Side-chain substitutions in a nanobody directed at a Bacteroidota cupin domain

The target was a cupin domain-containing protein from Bacteroidota, with the sequence: MNVFHQLESTPEKEIFGGWFGRMIHGENMTISYFRAKAGSILPRHSHPHEQISTVLEGELELTIGEETRICRLGDVAVIPSNVEHQARALTDVRVMDVFAPVREDYR

The starting binder was a nanobody of 124 residues: QVQLQESGGGLVQAGGSLRLSCTVSGRTSSVKAMGWFRQAAGKGREFVAAMLLLSGTIYHTDSVKGRFTISKDSAKNTMYLQMNSLKPEDTAVYYCAHSERTFLDVSDPSSWNWGQGTQVTVSS

The two are predicted to dock like this:
């Protein structure tokens, strides 16, 4: 198992139109570094993975259940398993997401 | 190839429930996503709900949120759409669909391969 990784040499995947991520997988979790251009929308969805999202750059409108917030650098959101959520990039954004369990679909 | 068989449509009064079924046969291992669209008379096909099979990710259109639930029985290769609190506006032909793509725009009708449809009619 390779334990050291270089993010910039990790391939980018477009997981939904306009949302591009670089993924690092452990045994029990996935970290994804996403970027999107202003105006990009990740539609309302849910998944069994618990997710923690933190904004690294820009302004992200994040809706979790019925609550909507504009998240910026230093804002962290916890998205429980199977809770619907949606994201809209208000500016160009960079976001780090942590998932547990591993996102097998991102491999 | 992949074949889809829809069932469970019919006539129901407003406030009632129906459960639609979609059984998948043939090359079932190639199916990465399944979903439901509906088409009311004189309108285009509208996205209802979808499941990405590998991740378990579920999408619903806003108008059915809290009323419709998509689920799967993997042993039977069958996807279900449980429709509760039905309204006359839900009257439509409901189409089961599948895709071989792991990532897709679920709301885009061109992303999908279609079943033949089943009529749901909700009377007031």
């Amino acid at each position: 198992m390779n334990v050291f990784h270089q993010l910039e040499s990790t391939p980018e995947k477009e997981i939904f139109g306009g949302w591009f991520g670089r993924m690092i997988h452990g045994e029990n979790m996935t970290i994804s570094y996403f970027r999107a251009k202003a105006g990009s929308i990740l539609p309302r969805h849910s998944h069994p993975h618990e997710q923690i999202s933190t904004v690294l750059e820009g302004e992200l409108e994040l809706t979790i259940g019925e609550e909507t917030r504009i998240c910026r650098l230093g804002d962290v959101a916890v998205i429980p398993s199977n809770v619907e959520h949606q994201a809209r990039a208000l500016t160009d954004v960079r976001v780090m997401d942590v998932f547990a369990p591993v996102r097998e679909d991102y491999r | 190839q992949v074949q889809l068989q829809e069932s469970g449509g019919g006539l129901v009064q407003a406030g009632g429930s129906l459960r639609l079924s979609c059984t998948v046969s043939g090359r079932t291992s190639s199916v990465k996503a399944m979903g439901w669209f509906r088409q009311a008379a004189g309108k285009g096909r509208e996205f209802v709900a979808a499941m990405l099979l590998l991740s378990g990710t579920i999408y619903h259109t806003d108008s059915v949120k809290g009323r419709f639930t998509i689920s799967k029985d993997s042993a039977k290769n069958t996807m279900y759409l449980q429709m509760n609190s039905l309204k006359p506006e839900d009257t439509a032909v409901y189409y089961c669909a599948h895709s071989e793509r792991t990532f897709l725009d679920v709301s885009d009708p061109s992303s999908w391969n279609w079943g033949q449809g089943t009529q749901v009619t909700v009377s007031s």

The site comprised the target's strand residues Glu14 to Phe16, the loop from Pro43 to His49, loop residues Glu66, Glu84 and Arg103, and the helical Asp105 and Tyr106. Both chains are numbered sequentially, without an antibody numbering scheme. All structures and binding outcomes here came from computational prediction, and none was measured.

At the start, the binder's CDR2 lay along the target loop, with Thr57 and Tyr59 against His45 and a backbone hydrogen bond from Ile58 to Ser46. Its Leu54 rested on target Glu104 and Asp105, and Ser55 on Asp105. In CDR3, Thr102 also met target Asp105, Phe103 met Ile15 and Tyr106, and the binder's own Asp105 met Phe16. Framework Asp62 and Lys65 formed salt bridges with target Arg44 and Glu66, respectively. Each trial altered the binder and was compared with the best design so far.

Gly56Asp/Ser111Asn was predicted to boost binding. In CDR2, Gly56 had only grazed target Ser46, His47 and Pro48, whereas aspartate settled against Pro48. Position 111 in CDR3 made no lasting contact with either side chain. Binder Lys65 also gained a salt bridge to target Glu84, and Phe103 reached target Asp105. The new packing on proline was a plausible cause, although the substitutions were not separated. Both were carried forward.

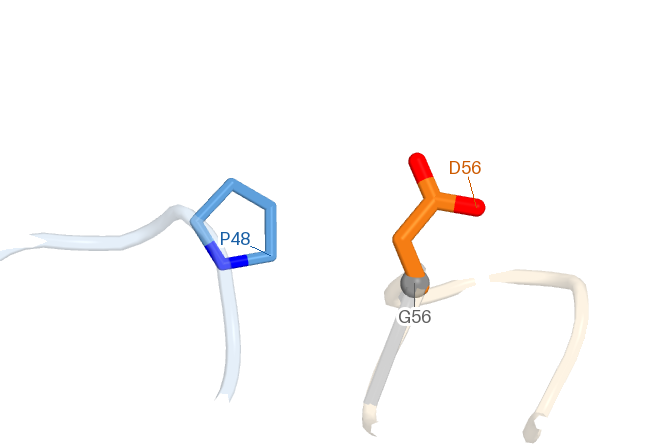
Gly56Asp beside target Pro48, with the old side chain in gray, the new one in orange and target residues in blue. Here and below, any dashes link polar atoms that lie close in one sampled model; the discussion ignores those that don't recur across predictions.

With Ser107Phe in CDR3, the nanobody was predicted to bind better. Serine had made no persistent contact, but the phenyl ring lay against target Phe16 and Pro43. Aromatic and proline rings offer good nonpolar packing surfaces, and covering them probably outweighed the contact lost between binder Phe103 and target Asp105. Phe107 was kept.

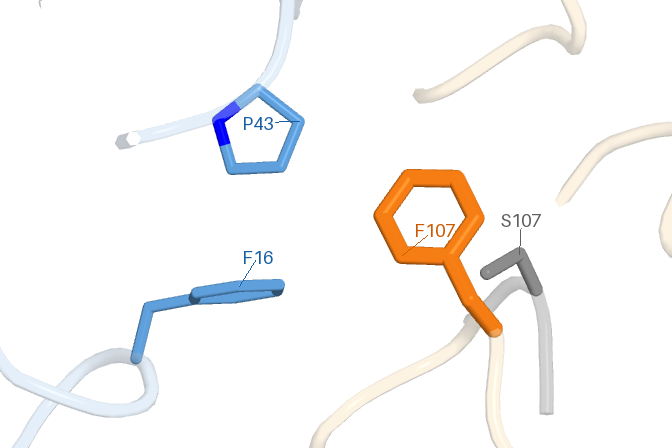
Ser107Phe with target Phe16 and Pro43.

Asp56Gly/Thr102Asp was predicted to diminish binding. Restoring glycine gave up the packing on target Pro48, and Asp102 lost the contact that threonine had made with target Asp105, perhaps because the carboxylates repelled each other. Either loss could have been responsible, and the pair was discarded.

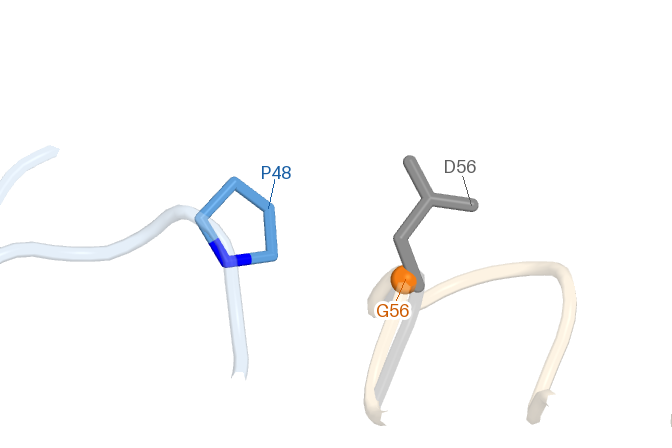
Asp56Gly with target Pro48.

Leu104Trp in CDR3 was predicted to bind far worse. Leucine had only brushed target Phe16, while tryptophan packed on Phe16 and Gly17, and binder Tyr59 also reached Phe16. However, the neighbouring Phe103 lost its hold on target Ile15 and Tyr106. The bulky indole apparently bought its own contacts by displacing a more valuable ring, and leucine stayed.

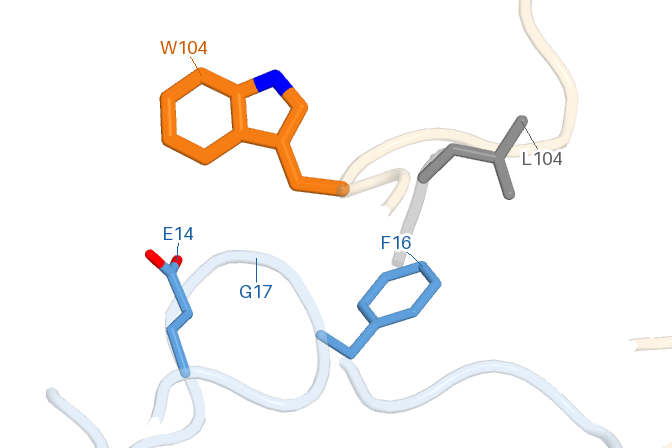
Leu104Trp with target Glu14, Phe16 and Gly17, the old binder laid onto the new pose.

For Ser55Gly/Asp105Asn, the prediction was greatly diminished binding. Glycine replaced serine's packing on target Asp105 with glancing contacts there and along His47 to His49. The binder's Asn105 lay on Phe16 as its aspartate had, and Thr57 gained a hydrogen bond to target Arg103. The missing serine side chain was the more visible loss, but the removal of a charge might also have mattered. Neither substitution was kept.

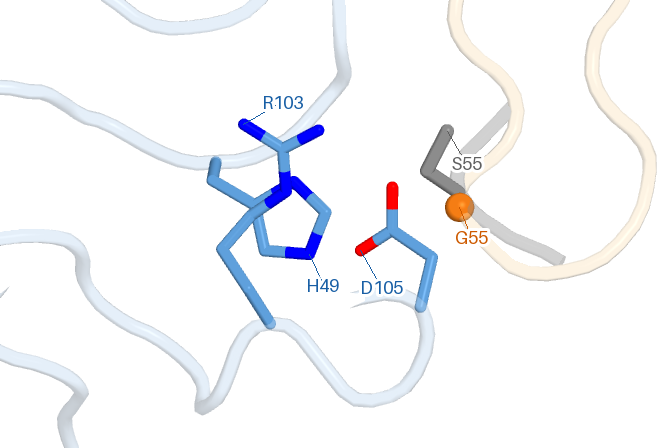
Ser55Gly with target His49, Arg103 and Asp105.

Phe107Trp left predicted binding about the same. Tryptophan retained target Pro43 but not Phe16, while binder Phe103 regained target Asp105. Either aromatic ring therefore seemed able to serve here, with packing on Pro43 as the common feature. The best design so far retained phenylalanine.

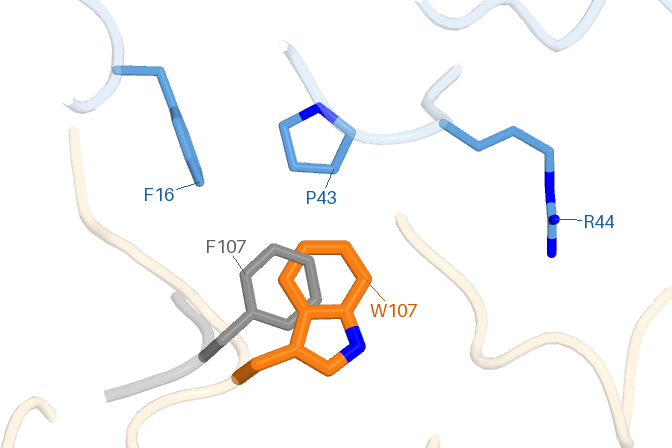
Phe107Trp with target Phe16, Pro43 and Arg44.

Ser55Gly/Thr57Glu was predicted to bind much worse. These CDR2 positions had rested on target Asp105 and His45, respectively, but the variant could not be placed reliably, so no new contacts could be read. Trimming one side chain while lengthening and charging the other may have spoiled a close fit. The pair was rejected.

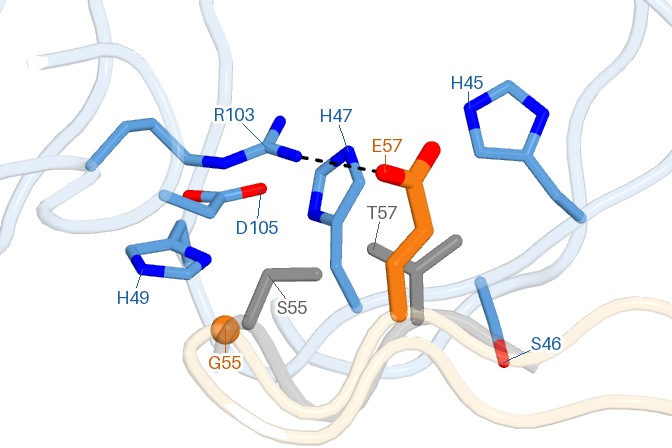
Thr57Glu and Ser55Gly with target His45, Ser46, His47, His49, Arg103 and Asp105.

Phe103Tyr was predicted to diminish binding. The ring still packed on target Ile15 and Tyr106, and tyrosine added a hydrogen bond to the backbone of target Asp105. These contacts did not explain the decline, though a partly buried hydroxyl can cost more in lost hydration than its hydrogen bond repays. Phenylalanine remained.

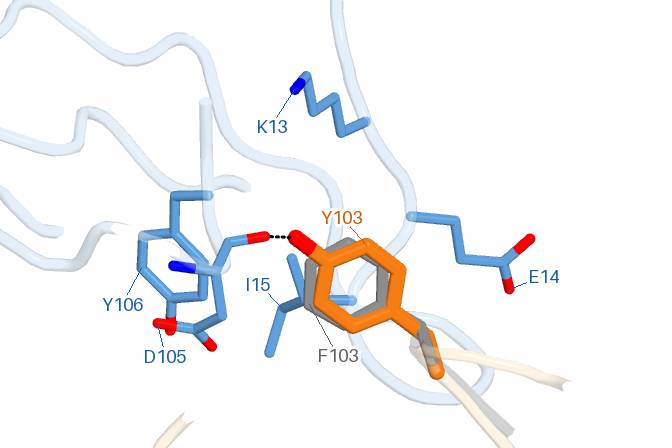
Phe103Tyr with target Lys13, Glu14, Ile15, Asp105 and Tyr106.

The CDR3 pair Leu104Pro/Trp112Tyr was predicted to boost binding. Proline, like leucine, only skimmed target Phe16, and neither residue at 112 engaged the target steadily. Binder Phe103, however, added packing on target Asp105. Proline restricts the backbone and may have helped to position that adjacent ring, but its effect could not be separated from that of Tyr112. Both entered the best design so far.

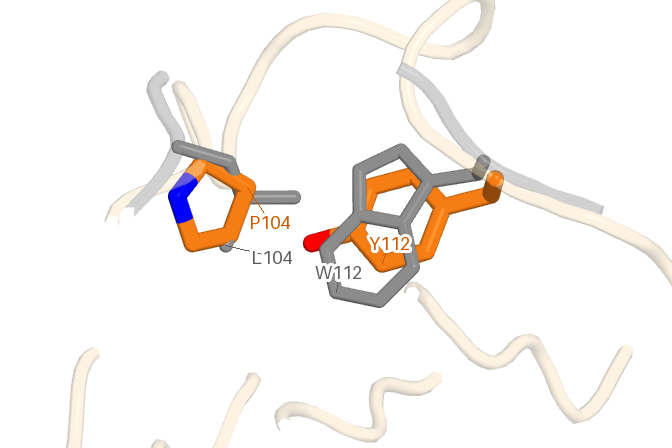
Leu104Pro and Trp112Tyr, with no target residue near enough to be drawn.

A large drop in binding was predicted for Leu54Trp in CDR2. Leucine had lain against target Asp105, and with tryptophan no dependable arrangement of the complex emerged. The indole was probably too large for this position, and it was not adopted.

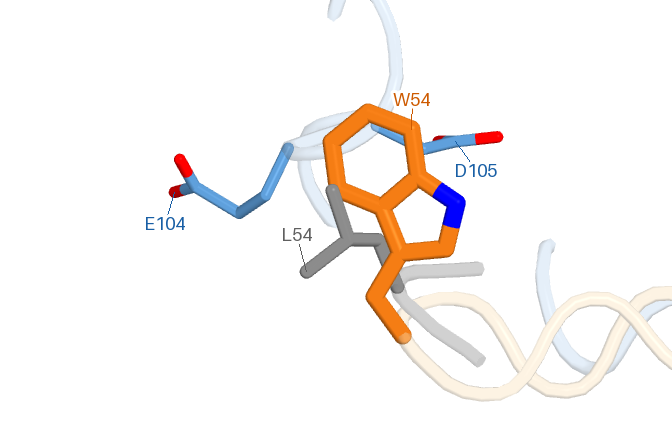
Leu54Trp with target Glu104 and Asp105.

Ser55Gly/Tyr59Phe was predicted to diminish binding sharply. Gly55 again exchanged packing on target Asp105 for faint contacts, and Thr57 again formed a hydrogen bond to target Arg103. Phe59 kept target His45 and reached Phe16, while binder Phe107 lost Phe16. The repeated pattern cast suspicion on glycine without clearing Phe59, and both were dropped.

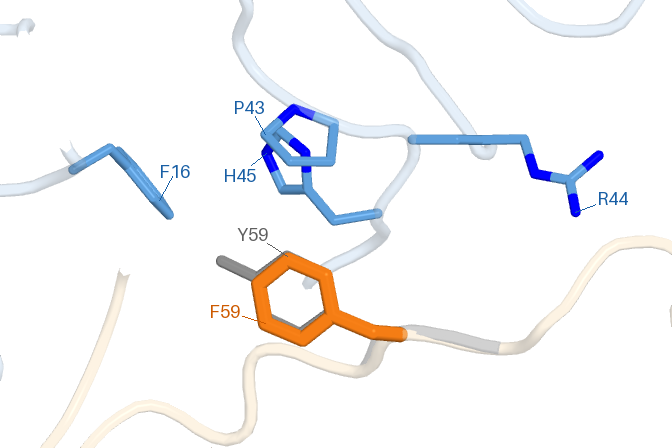
Tyr59Phe with target Phe16, Pro43, Arg44 and His45.

The Thr57His/Tyr59Asp variant was predicted to bind far worse. Both original residues had packed on target His45, and the variant had no trustworthy placement. Enlarging one partner of that histidine and replacing the other's ring with a short carboxylate plausibly disrupted the surface it rested on. Thr57 and Tyr59 stayed.

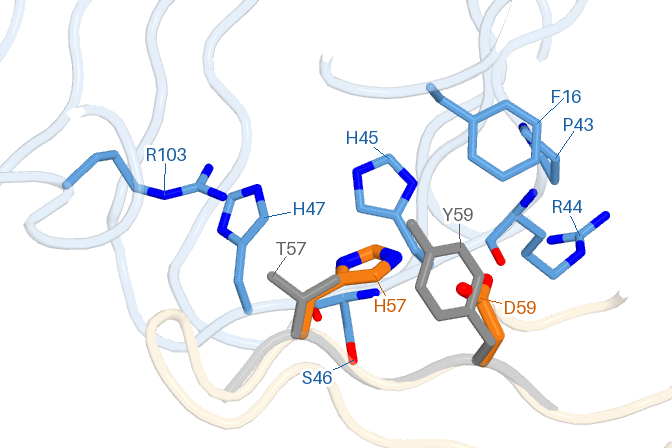
Thr57His and Tyr59Asp with target Phe16, Pro43 to His47 and Arg103, the variant laid onto the earlier design's pose.

Ser55Tyr/Phe103Tyr was predicted to diminish binding severely. Serine had contacted target Asp105, and phenylalanine had spanned Ile15, Asp105 and Tyr106; the variant's position was too uncertain to interpret. Phe103Tyr alone had been less damaging in an earlier design, which suggested that bulk at 55 added to the harm. The pair was set aside.

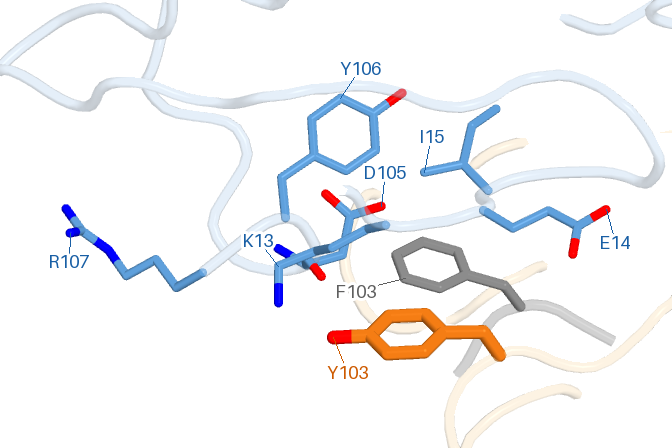
Phe103Tyr with target Lys13, Glu14, Ile15, Asp105, Tyr106 and Arg107, the variant laid onto the earlier design's pose.

With Asp56Pro/Tyr59Phe, the nanobody was predicted to bind much worse. The former contacts were with target Pro48 and His45, respectively, and no reliable complex was obtained. Proline might have distorted the CDR2 backbone near Ile58, or the tyrosine hydroxyl might have been needed. Neither substitution was retained.

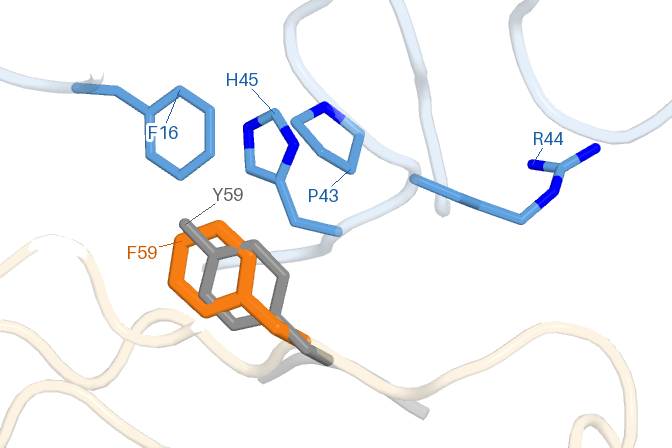
Tyr59Phe with target Phe16, Pro43, Arg44 and His45.

Leu54Asn/Phe107Val was predicted to diminish binding greatly. Asparagine scarcely reached target Asp105, where leucine had packed, and valine held neither Phe16 nor Pro43. A contact between the binder's Asp105 and target Phe16 evidently did not compensate. Nonpolar packing was lost at both positions, so the blame could not be divided, and the pair was discarded.

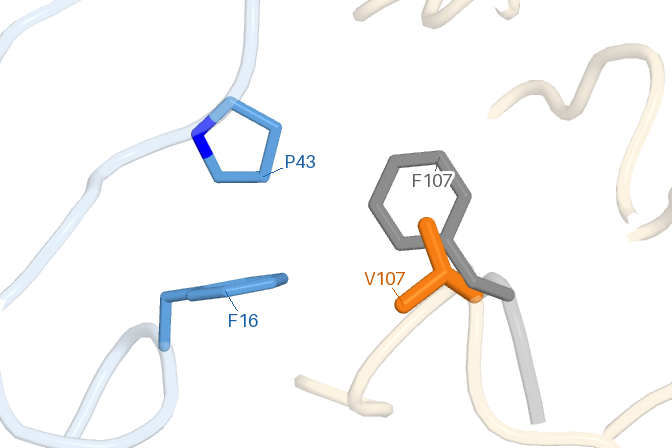
Phe107Val with target Phe16 and Pro43.

Ser55Asn was predicted to bind far worse. In place of serine's contact with target Asp105, there was no convincing bound arrangement. That so modest an enlargement sufficed suggested a tight space, which serine filled and glycine left empty. Serine was kept.

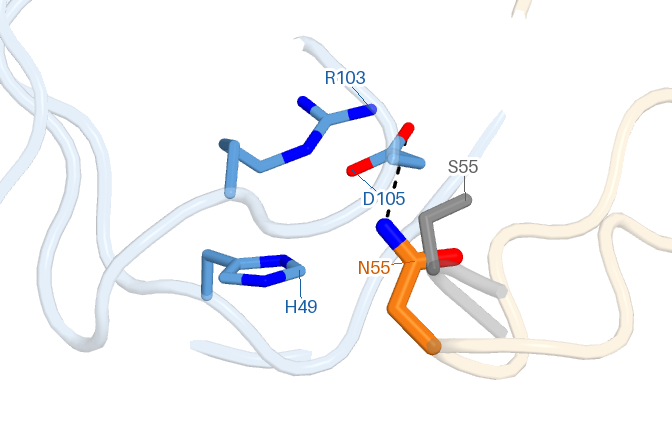
Ser55Asn with target His49, Arg103 and Asp105.

The best design overall carried Gly56Asp/Leu104Pro/Ser107Phe/Ser111Asn/Trp112Tyr. It was predicted to bind far better than the starting nanobody, with a confidently modelled interface, and its sequence was: QVQLQESGGGLVQAGGSLRLSCTVSGRTSSVKAMGWFRQAAGKGREFVAAMLLLSDTIYHTDSVKGRFTISKDSAKNTMYLQMNSLKPEDTAVYYCAHSERTFPDVFDPSNYNWGQGTQVTVSS

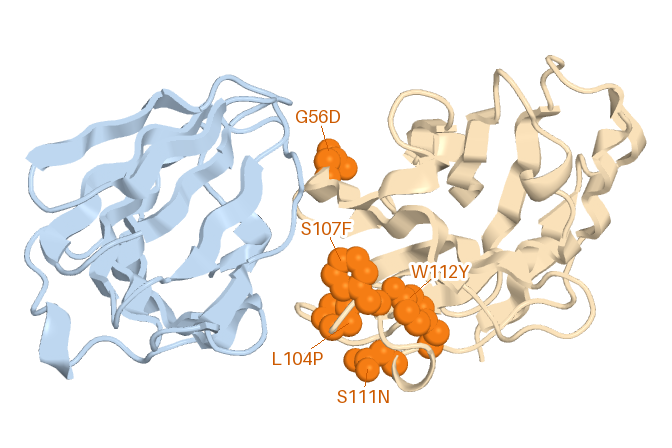
The final complex, with the target in pale blue, the binder in pale orange and side chains differing from the start as orange spheres.

Overall, the predictions favored a closely fitted CDR2 together with two aromatic rings in CDR3. In CDR2, this meant a medium-sized nonpolar Leu54 and a small Ser55 against target Asp105, with Thr57 and Tyr59 on His45 and the Ile58 backbone bonded to Ser46. Aspartate at 56, packing on Pro48, appeared preferable to glycine or proline, although that evidence, like that for 57 and 59, came from paired substitutions. Framework Lys65 retained its salt bridge to target Glu66 despite lying near the like-charged Arg44.

In CDR3, the predictions favored phenylalanine over tyrosine at 103, against target Ile15, Asp105 and Tyr106, and either phenylalanine or tryptophan at 107, against Pro43. Proline suited 104, at least alongside Tyr112. They argued against tryptophan at 54 or 104, every replacement tried for Ser55, and the variants that put aspartate at 59 or 102 or glutamate at 57. Added contacts were not enough in themselves, particularly when they came at the expense of the packing of binder Phe103.